# Refining a minibinder against a Suppressor of fused-like domain

The starting design is an 87-residue minibinder that lays two helices against a Suppressor of fused-like domain-containing protein from a Candidatus Helarchaeota archaeon.

Target sequence: MGPLNGIILSIVDEKGPHPQFWYPNFASFAEIYNSAVKSFSIMIGEKTYREKSPRELTCFGILPFPDVKSIGFIHFFGTEDIRTPKKMEGDLPSTITLLFPESYRDEVCKKSPKLHQFLERESKDLWSSLQNDNSSSDILSEFYHKIEKYFDNL

Starting design: NKFLSKERVLEIFAPWARNPLEFVKEKLEKQGVDSDDDIKETFLEIQDSVIKMFILFIKYYGLIENGVTFEELKEVYLKEIEEVLKE

Predicted starting complex, target first:
């Protein structure tokens, strides 16, 4: 049994914030949607950084997701301005949310700098692969297990 | 900070809410869900997230409005559900 309950990859475009990929199918669509929207709340808390240098925002946060019985590590990247999401070009505001059992809170907090560094390296290539490949479930499954292995070996 | 009237905030919310509703409907239909009742149930299950994100969006952009309540935004949301399901 691995440490993850699930992962959700979310984006902001003309439809607003929404989940685009998730693995496994661990909850109802509404629960996944609500978790994706909640994940973007960490960028609202970064308003102070926006005043200084809003061009590229990469950050992380840790939030409870009680509806899916999880503590979430949220990796945010992409453009900083969500007022008018860009058309289909460039980096759109995006998140990768790693959902762990609630009992993992302290371990997730301790490992969070390394998780952030790992996702910084992996996120754009992963997202690009998913956009260009109709076999998204295999790519997601592989990434899910890669995260579990990485987290266990920290 | 800017202050918008209650009426103006509700006018902004209506089209803002339409986009996530249309997205969710499209996703559910592609998954084989084509019952209006089932789609509406999902719309109601995400209601709080859609409204709360709008409130955060307004605060994030400095468009603060006094006096708009969650219940007033909910009434607009329910109206937009009806419009999306008519299509």
């Amino acid at each position: 049994m691995g440490p993850l309950n699930g992962i959700i990859l979310s984006i902001v475009d003309e439809k607003g914030p929404h989940p685009q990929f998730w693995y496994p199918n661990f909850a109802s669509f509404a629960e996944i949607y609500n978790s994706a929207v909640k994940s973007f709340s960490i960028m609202i808390g970064e308003k102070t950084y926006r005043e200084k240098s809003p061009r590229e925002l990469t950050c992380f946060g840790i939030l409870p997701f009680p509806d899916v019985k999880s503590i979430g590590f949220i990796h945010f990247f992409g453009t900083e301005d969500i007022r008018t999401p860009k058309k289909m070009e460039g980096d759109l505001p995006s998140t990768i949310t790693l959902l762990f059992p609630e009992s993992y809170r302290d371990e997730v907090c301790k490992k969070s700098p390394k998780l952030h560094q790992f996702l910084e390296r992996e996120s754009k290539d992963l997202w690009s692969s998913l956009q260009n490949d109709n076999s998204s479930s295999d790519i997601l499954s592989e990434f899910y297990h890669k995260i579990e292995k990485y987290f266990d070996n920290l | 900070n800017k202050f918008l009237s209650k009426e103006r905030v509700l006018e902004i919310f209506a089209p803002w809410a339409r986009n996530p509703l249309e997205f969710v409907k499209e996703k559910l239909e592609k998954q084989g869900v084509d019952s209006d009742d089932d789609i509406k149930e999902t719309f109601l299950e995400i209601q709080d997230s859609v409204i709360k994100m709008f409130i955060l969006f307004i605060k994030y952009y400095g468009l603060i409005e006094n006096g708009v309540t969650f219940e007033e935004l909910k009434e607009v949301y329910l109206k937009e559900i009806e419009e999306v399901l008519k299509e």

Binder helix 1 sets F23 against target K15, H18 and Y33, while V24, K27 and L28 gather around target F29. Helix 2 follows a target helix: binder I46 rests on A30 and Y33, S49 hydrogen-bonds to N34, and M53 lies against P17 and V37. Farther along, binder L56 meets target I44, and binder Y60 meets target R50.

Every structure here, and every gain, loss or tie, is computed rather than measured. Each trial makes substitutions in the template, the best design so far, which is replaced only when a variant beats it.

## Trial 1: P20S

P20S leaves predicted binding about where it was. The binder's proline only grazes target K15 and Y33, whereas serine hydrogen-bonds to the K15 backbone. Binder W16 also settles against target G16 and P17, and binder M53 reaches F40. The extra contacts bring no clear benefit, so proline stays.

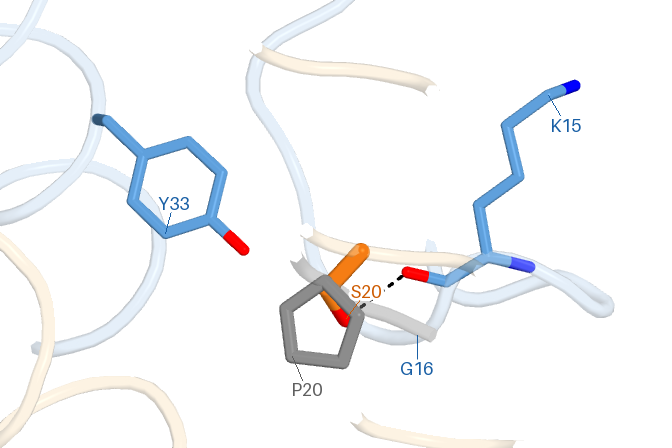
P20S beside target K15, G16 and Y33, with the old side chain in gray, the new one in orange and target residues in blue. In every panel, a dashed line is a polar contact in that particular model; the text follows the consensus of the predictions, so the two can differ.

## Trial 2: I46F+Y60D

I46F+Y60D probably makes a far worse binder. The template's I46 fits against target A30 and Y33, and its Y60 leans on target R50, but the variant has no reliable pose. Phenylalanine may crowd the first site, and aspartate gives up a broad ring at the second. Either could be responsible.

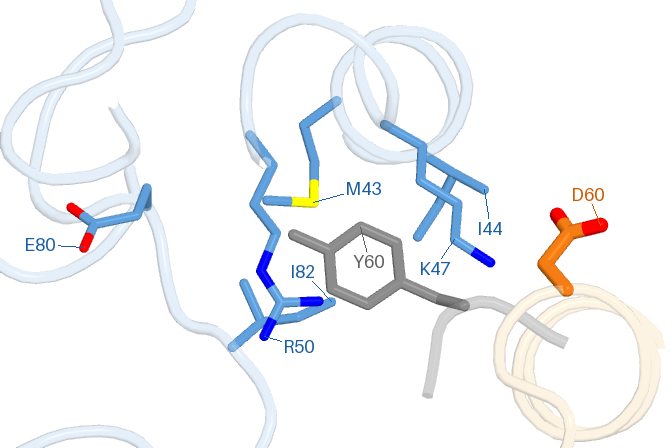
Y60D laid onto the template's pose, with target M43, I44, K47, R50, E80 and I82.

## Trial 3: V24L

V24L is predicted to be strongly unfavorable for binding. Binder V24 nestles against the rings of target F29 and Y33, and with leucine the model cannot place the binder convincingly. Both side chains are hydrophobic, so the likely problem is fitting a longer one into this space.

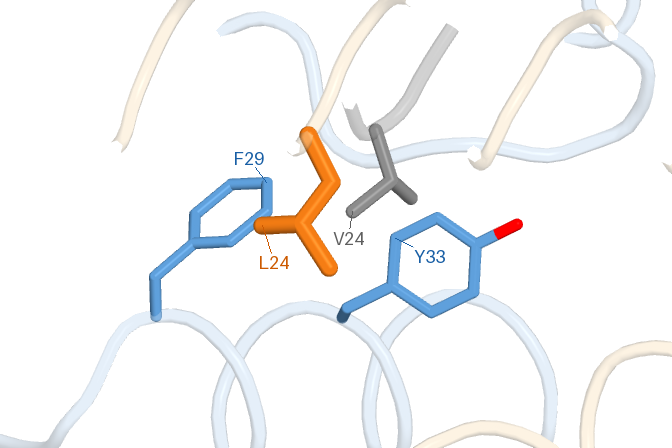
V24L with target F29 and Y33.

## Trial 4: V50E

With V50E, predicted binding goes down. Binder V50 hardly reaches target Y33, while glutamate both lies against it and forms a hydrogen bond. Binder I46 also gains target N34, and M53 gains F40. The contacts alone do not explain the loss, though pulling a charged group away from water may cost more than the bond repays.

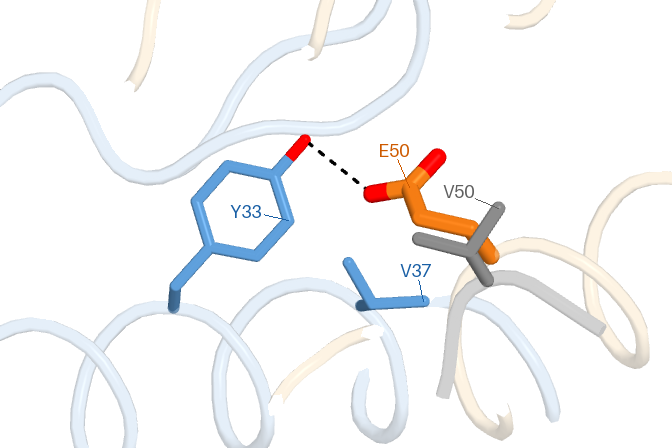
V50E with target Y33 and V37.

## Trial 5: L28W

L28W probably gives a worse binder. Leucine sits against target F29, and the tryptophan variant finds no dependable binding position. An aromatic partner for F29 sounds attractive, but the large, rigid indole may not fit beside it.

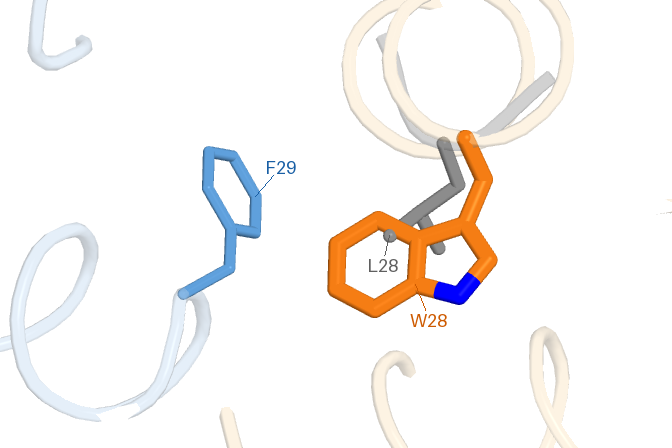
L28W with target F29.

## Trial 6: F23E+F57Y

F23E+F57Y is unfavorable for modelled binding, and its pose is uncertain. In the template, F23 spans target K15, H18 and Y33, while F57 makes no consistent target contact. Putting a charge into the F23 site is a plausible cause, even with a lysine nearby, but the two substitutions are not tested separately.

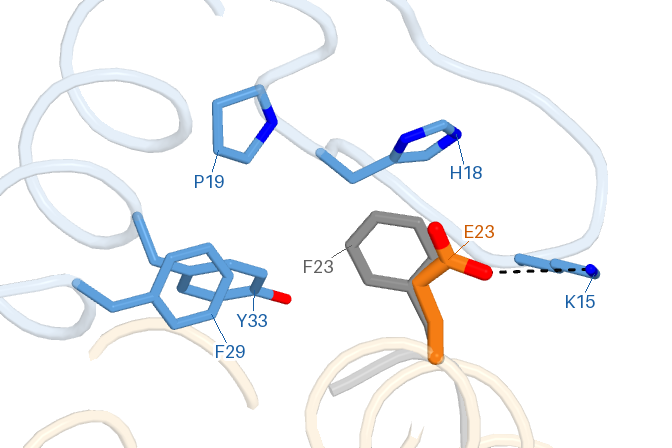
F23E with target K15, H18, P19, F29 and Y33.

## Trial 7: M53K

M53K lowers predicted binding. Methionine rests on target P17 and V37, both nonpolar, and the lysine variant has no well-defined placement. Lysine is similarly long and flexible, but its charged tip probably suits this greasy patch poorly.

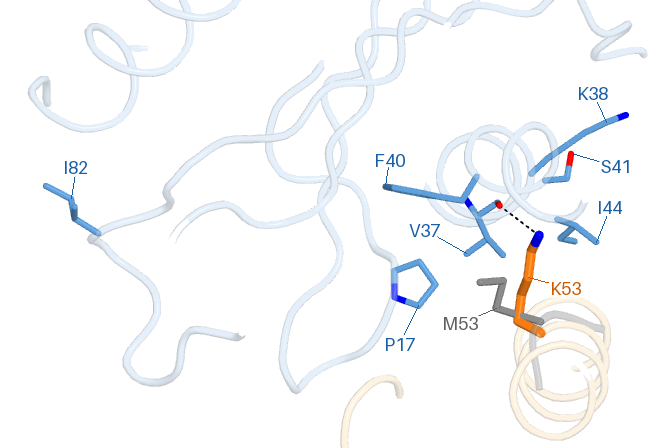
M53K with target P17, V37, K38, F40, S41, I44 and I82.

## Trial 8: I46N+Y61R

I46N+Y61R is likely a much worse binder, with no trustworthy pose. Asparagine puts a polar amide where isoleucine covered target A30 and Y33. Arginine brings positive charge near target R50, which binder Y61 only brushes. Both could hurt, and their effects cannot be separated.

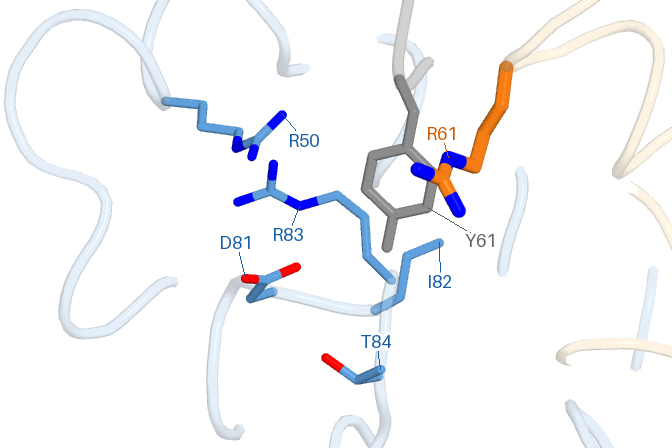
Y61R laid onto the template's pose, with target R50, D81, I82, R83 and T84.

## Trial 9: T42I+Y61E

T42I+Y61E is computed to be unfavorable for binding. Both original residues are peripheral: binder T42 skims target F29 and A30, and Y61 skims target R50. Added hydrophobic bulk and a possible salt bridge look reasonable, yet no convincing complex emerges, and the old contacts do not say why.

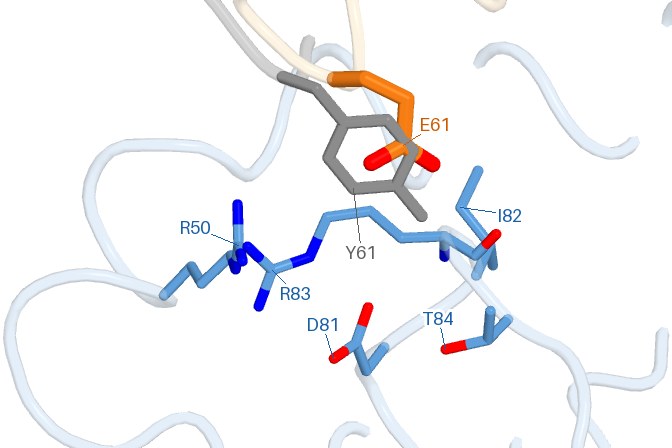
Y61E laid onto the template's pose, with target R50, D81, I82, R83 and T84.

## Trial 10: Y61N

Y61N moves predicted binding upward. The tyrosine's faint contact with target R50 disappears, asparagine finds no lasting partner, and binder L56 loses target I44. These losses do not explain the gain, though a small, neutral, polar residue may simply sit more comfortably at this edge. Y61N enters the template.

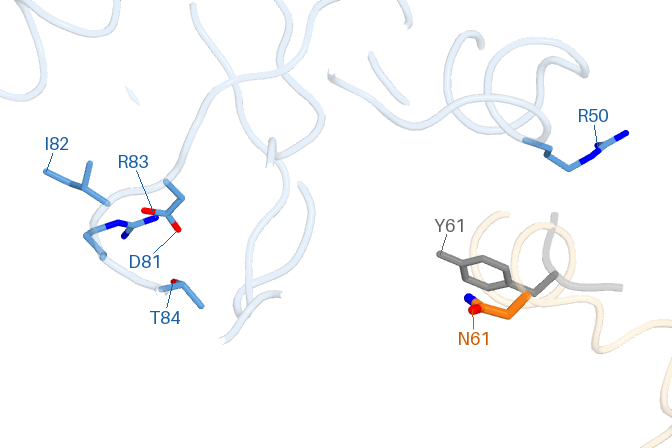
Y61N with target R50, D81, I82, R83 and T84.

## Trial 11: S49I

S49I probably produces a far worse binder. Binder S49 hydrogen-bonds to target N34 and sits against V37, and with isoleucine the pose becomes unreliable. Removing the hydroxyl while adding branched bulk where the helices meet likely accounts for the drop.

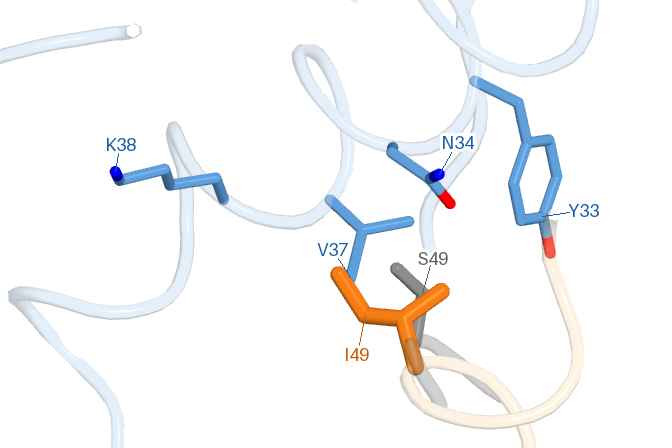
S49I with target Y33, N34, V37 and K38.

## Trial 12: K27Q+M53W

K27Q+M53W is favorable for predicted binding. Glutamine keeps the lysine's contact with target F29, without the charge. In the current template, M53 touches target P17, V37 and I44. Tryptophan keeps P17 and I44 and trades V37 for V12 and F40, while binder Y60 loses a contact with target Y49.

Fuller coverage of the hydrophobic patch is an appealing explanation, but neither substitution is tested alone. Both join Y61N in the template.

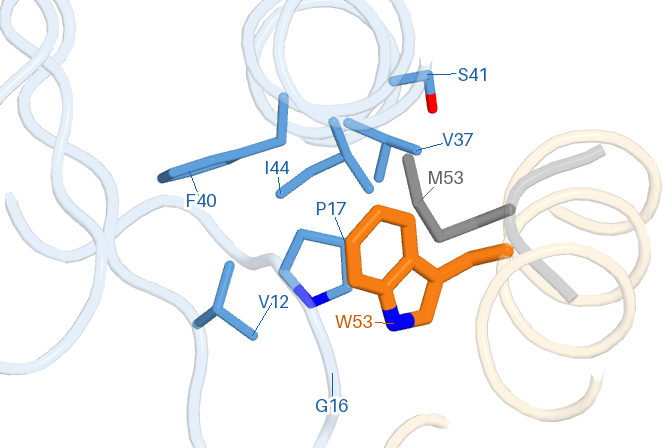
M53W with target V12, G16, P17, V37, F40, S41 and I44.

## Trial 13: V24A

V24A has no clear effect on predicted binding. Alanine keeps target F29 but loses Y33, and binder F23 now also touches F29, perhaps compensating. Taken with V24L, this suggests the position tolerates shrinking better than growing. Valine stays.

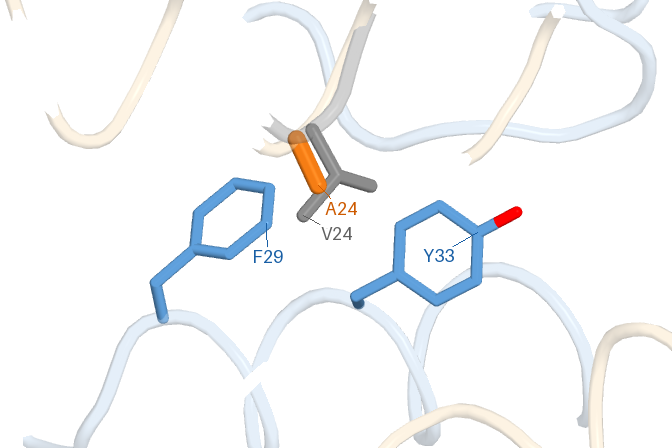
V24A with target F29 and Y33.

## Trial 14: W53Y+Y60R

W53Y+Y60R is probably a neutral change for binding. Tyrosine at binder position 53 holds target P17 and I44 and regains V37, but lets go of V12 and F40. Binder Y60 had rested on target I44, whereas arginine only grazes I44 and R50. Binder N19 gains a hydrogen bond to the target's E14 backbone. Another aromatic seems workable at 53, at least in this pairing, and the template is unchanged.

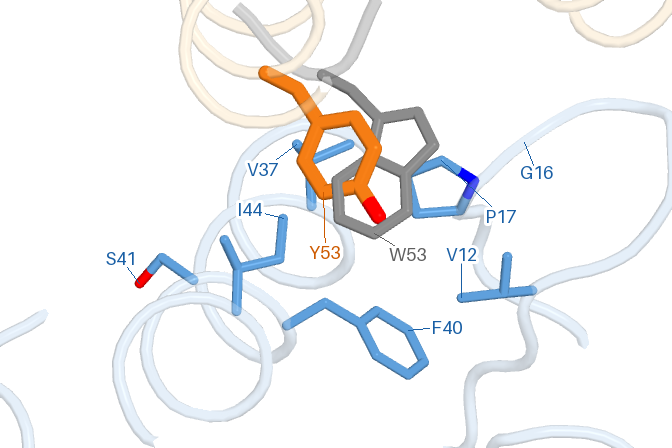
W53Y with target V12, G16, P17, V37, F40, S41 and I44.

## Trial 15: F23V+L28E

F23V+L28E is roughly neutral for modelled binding. Valine keeps target K15 and H18 but falls short of Y33, and glutamate retains little of the leucine's contact with F29. Binder V24 also loses Y33, while Q27 picks up target W22. This part of helix 1 apparently tolerates lighter packing, but neither substitution is kept.

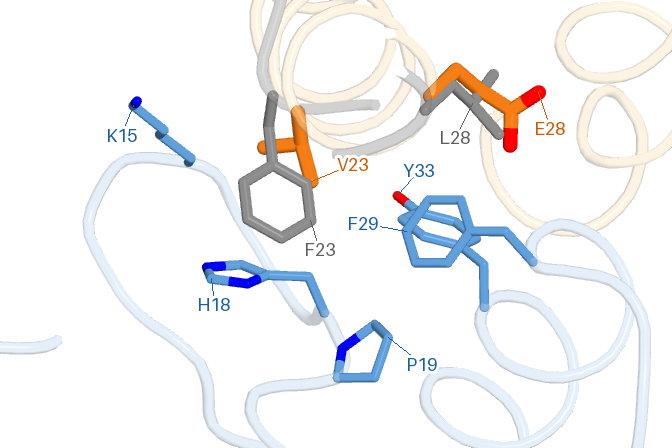
F23V+L28E with target K15, H18, P19, F29 and Y33.

## What this target wants

The best design comes from trial 12. It carries K27Q+M53W+Y61N, has a confidently modelled interface, and is predicted to bind far better than the start.

Final design: NKFLSKERVLEIFAPWARNPLEFVKEQLEKQGVDSDDDIKETFLEIQDSVIKWFILFIKYNGLIENGVTFEELKEVYLKEIEEVLKE

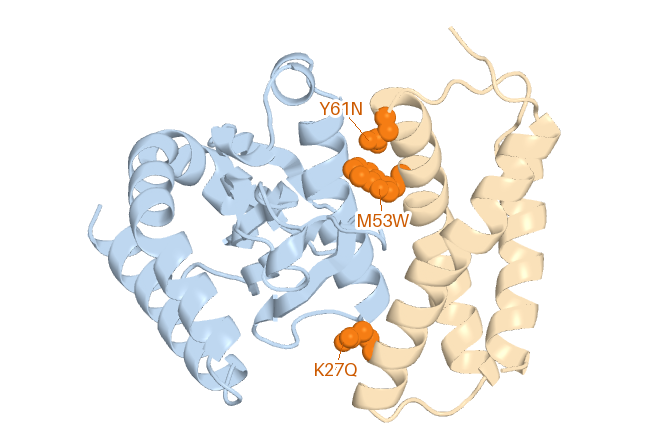
The final complex, with the target in pale blue, the binder in pale orange and the side chains that differ from the start as orange spheres.

On binder helix 2, the predictions favor an aromatic at 53, over the hydrophobic patch of target V12, P17, F40 and I44. They favor keeping a small hydrogen-bonding serine at 49 for target N34, and isoleucine at 46 against target A30 and Y33, although the alternatives at 46 were only tried in pairs. Neutral asparagine is preferred at the peripheral position 61.

On helix 1, they favor a small nonpolar residue at 24 beside target F29 and Y33, and a hydrophobic one at 23 against target K15 and H18. Glutamine is acceptable at 27, and leucine at 28 appears replaceable.

The predictions argue against extra bulk at binder positions 24, 28 and 49, lysine at 53 and glutamate at 50. A new hydrogen bond does not guarantee a gain, and a side chain's fit appears to matter more than how much of the target it touches.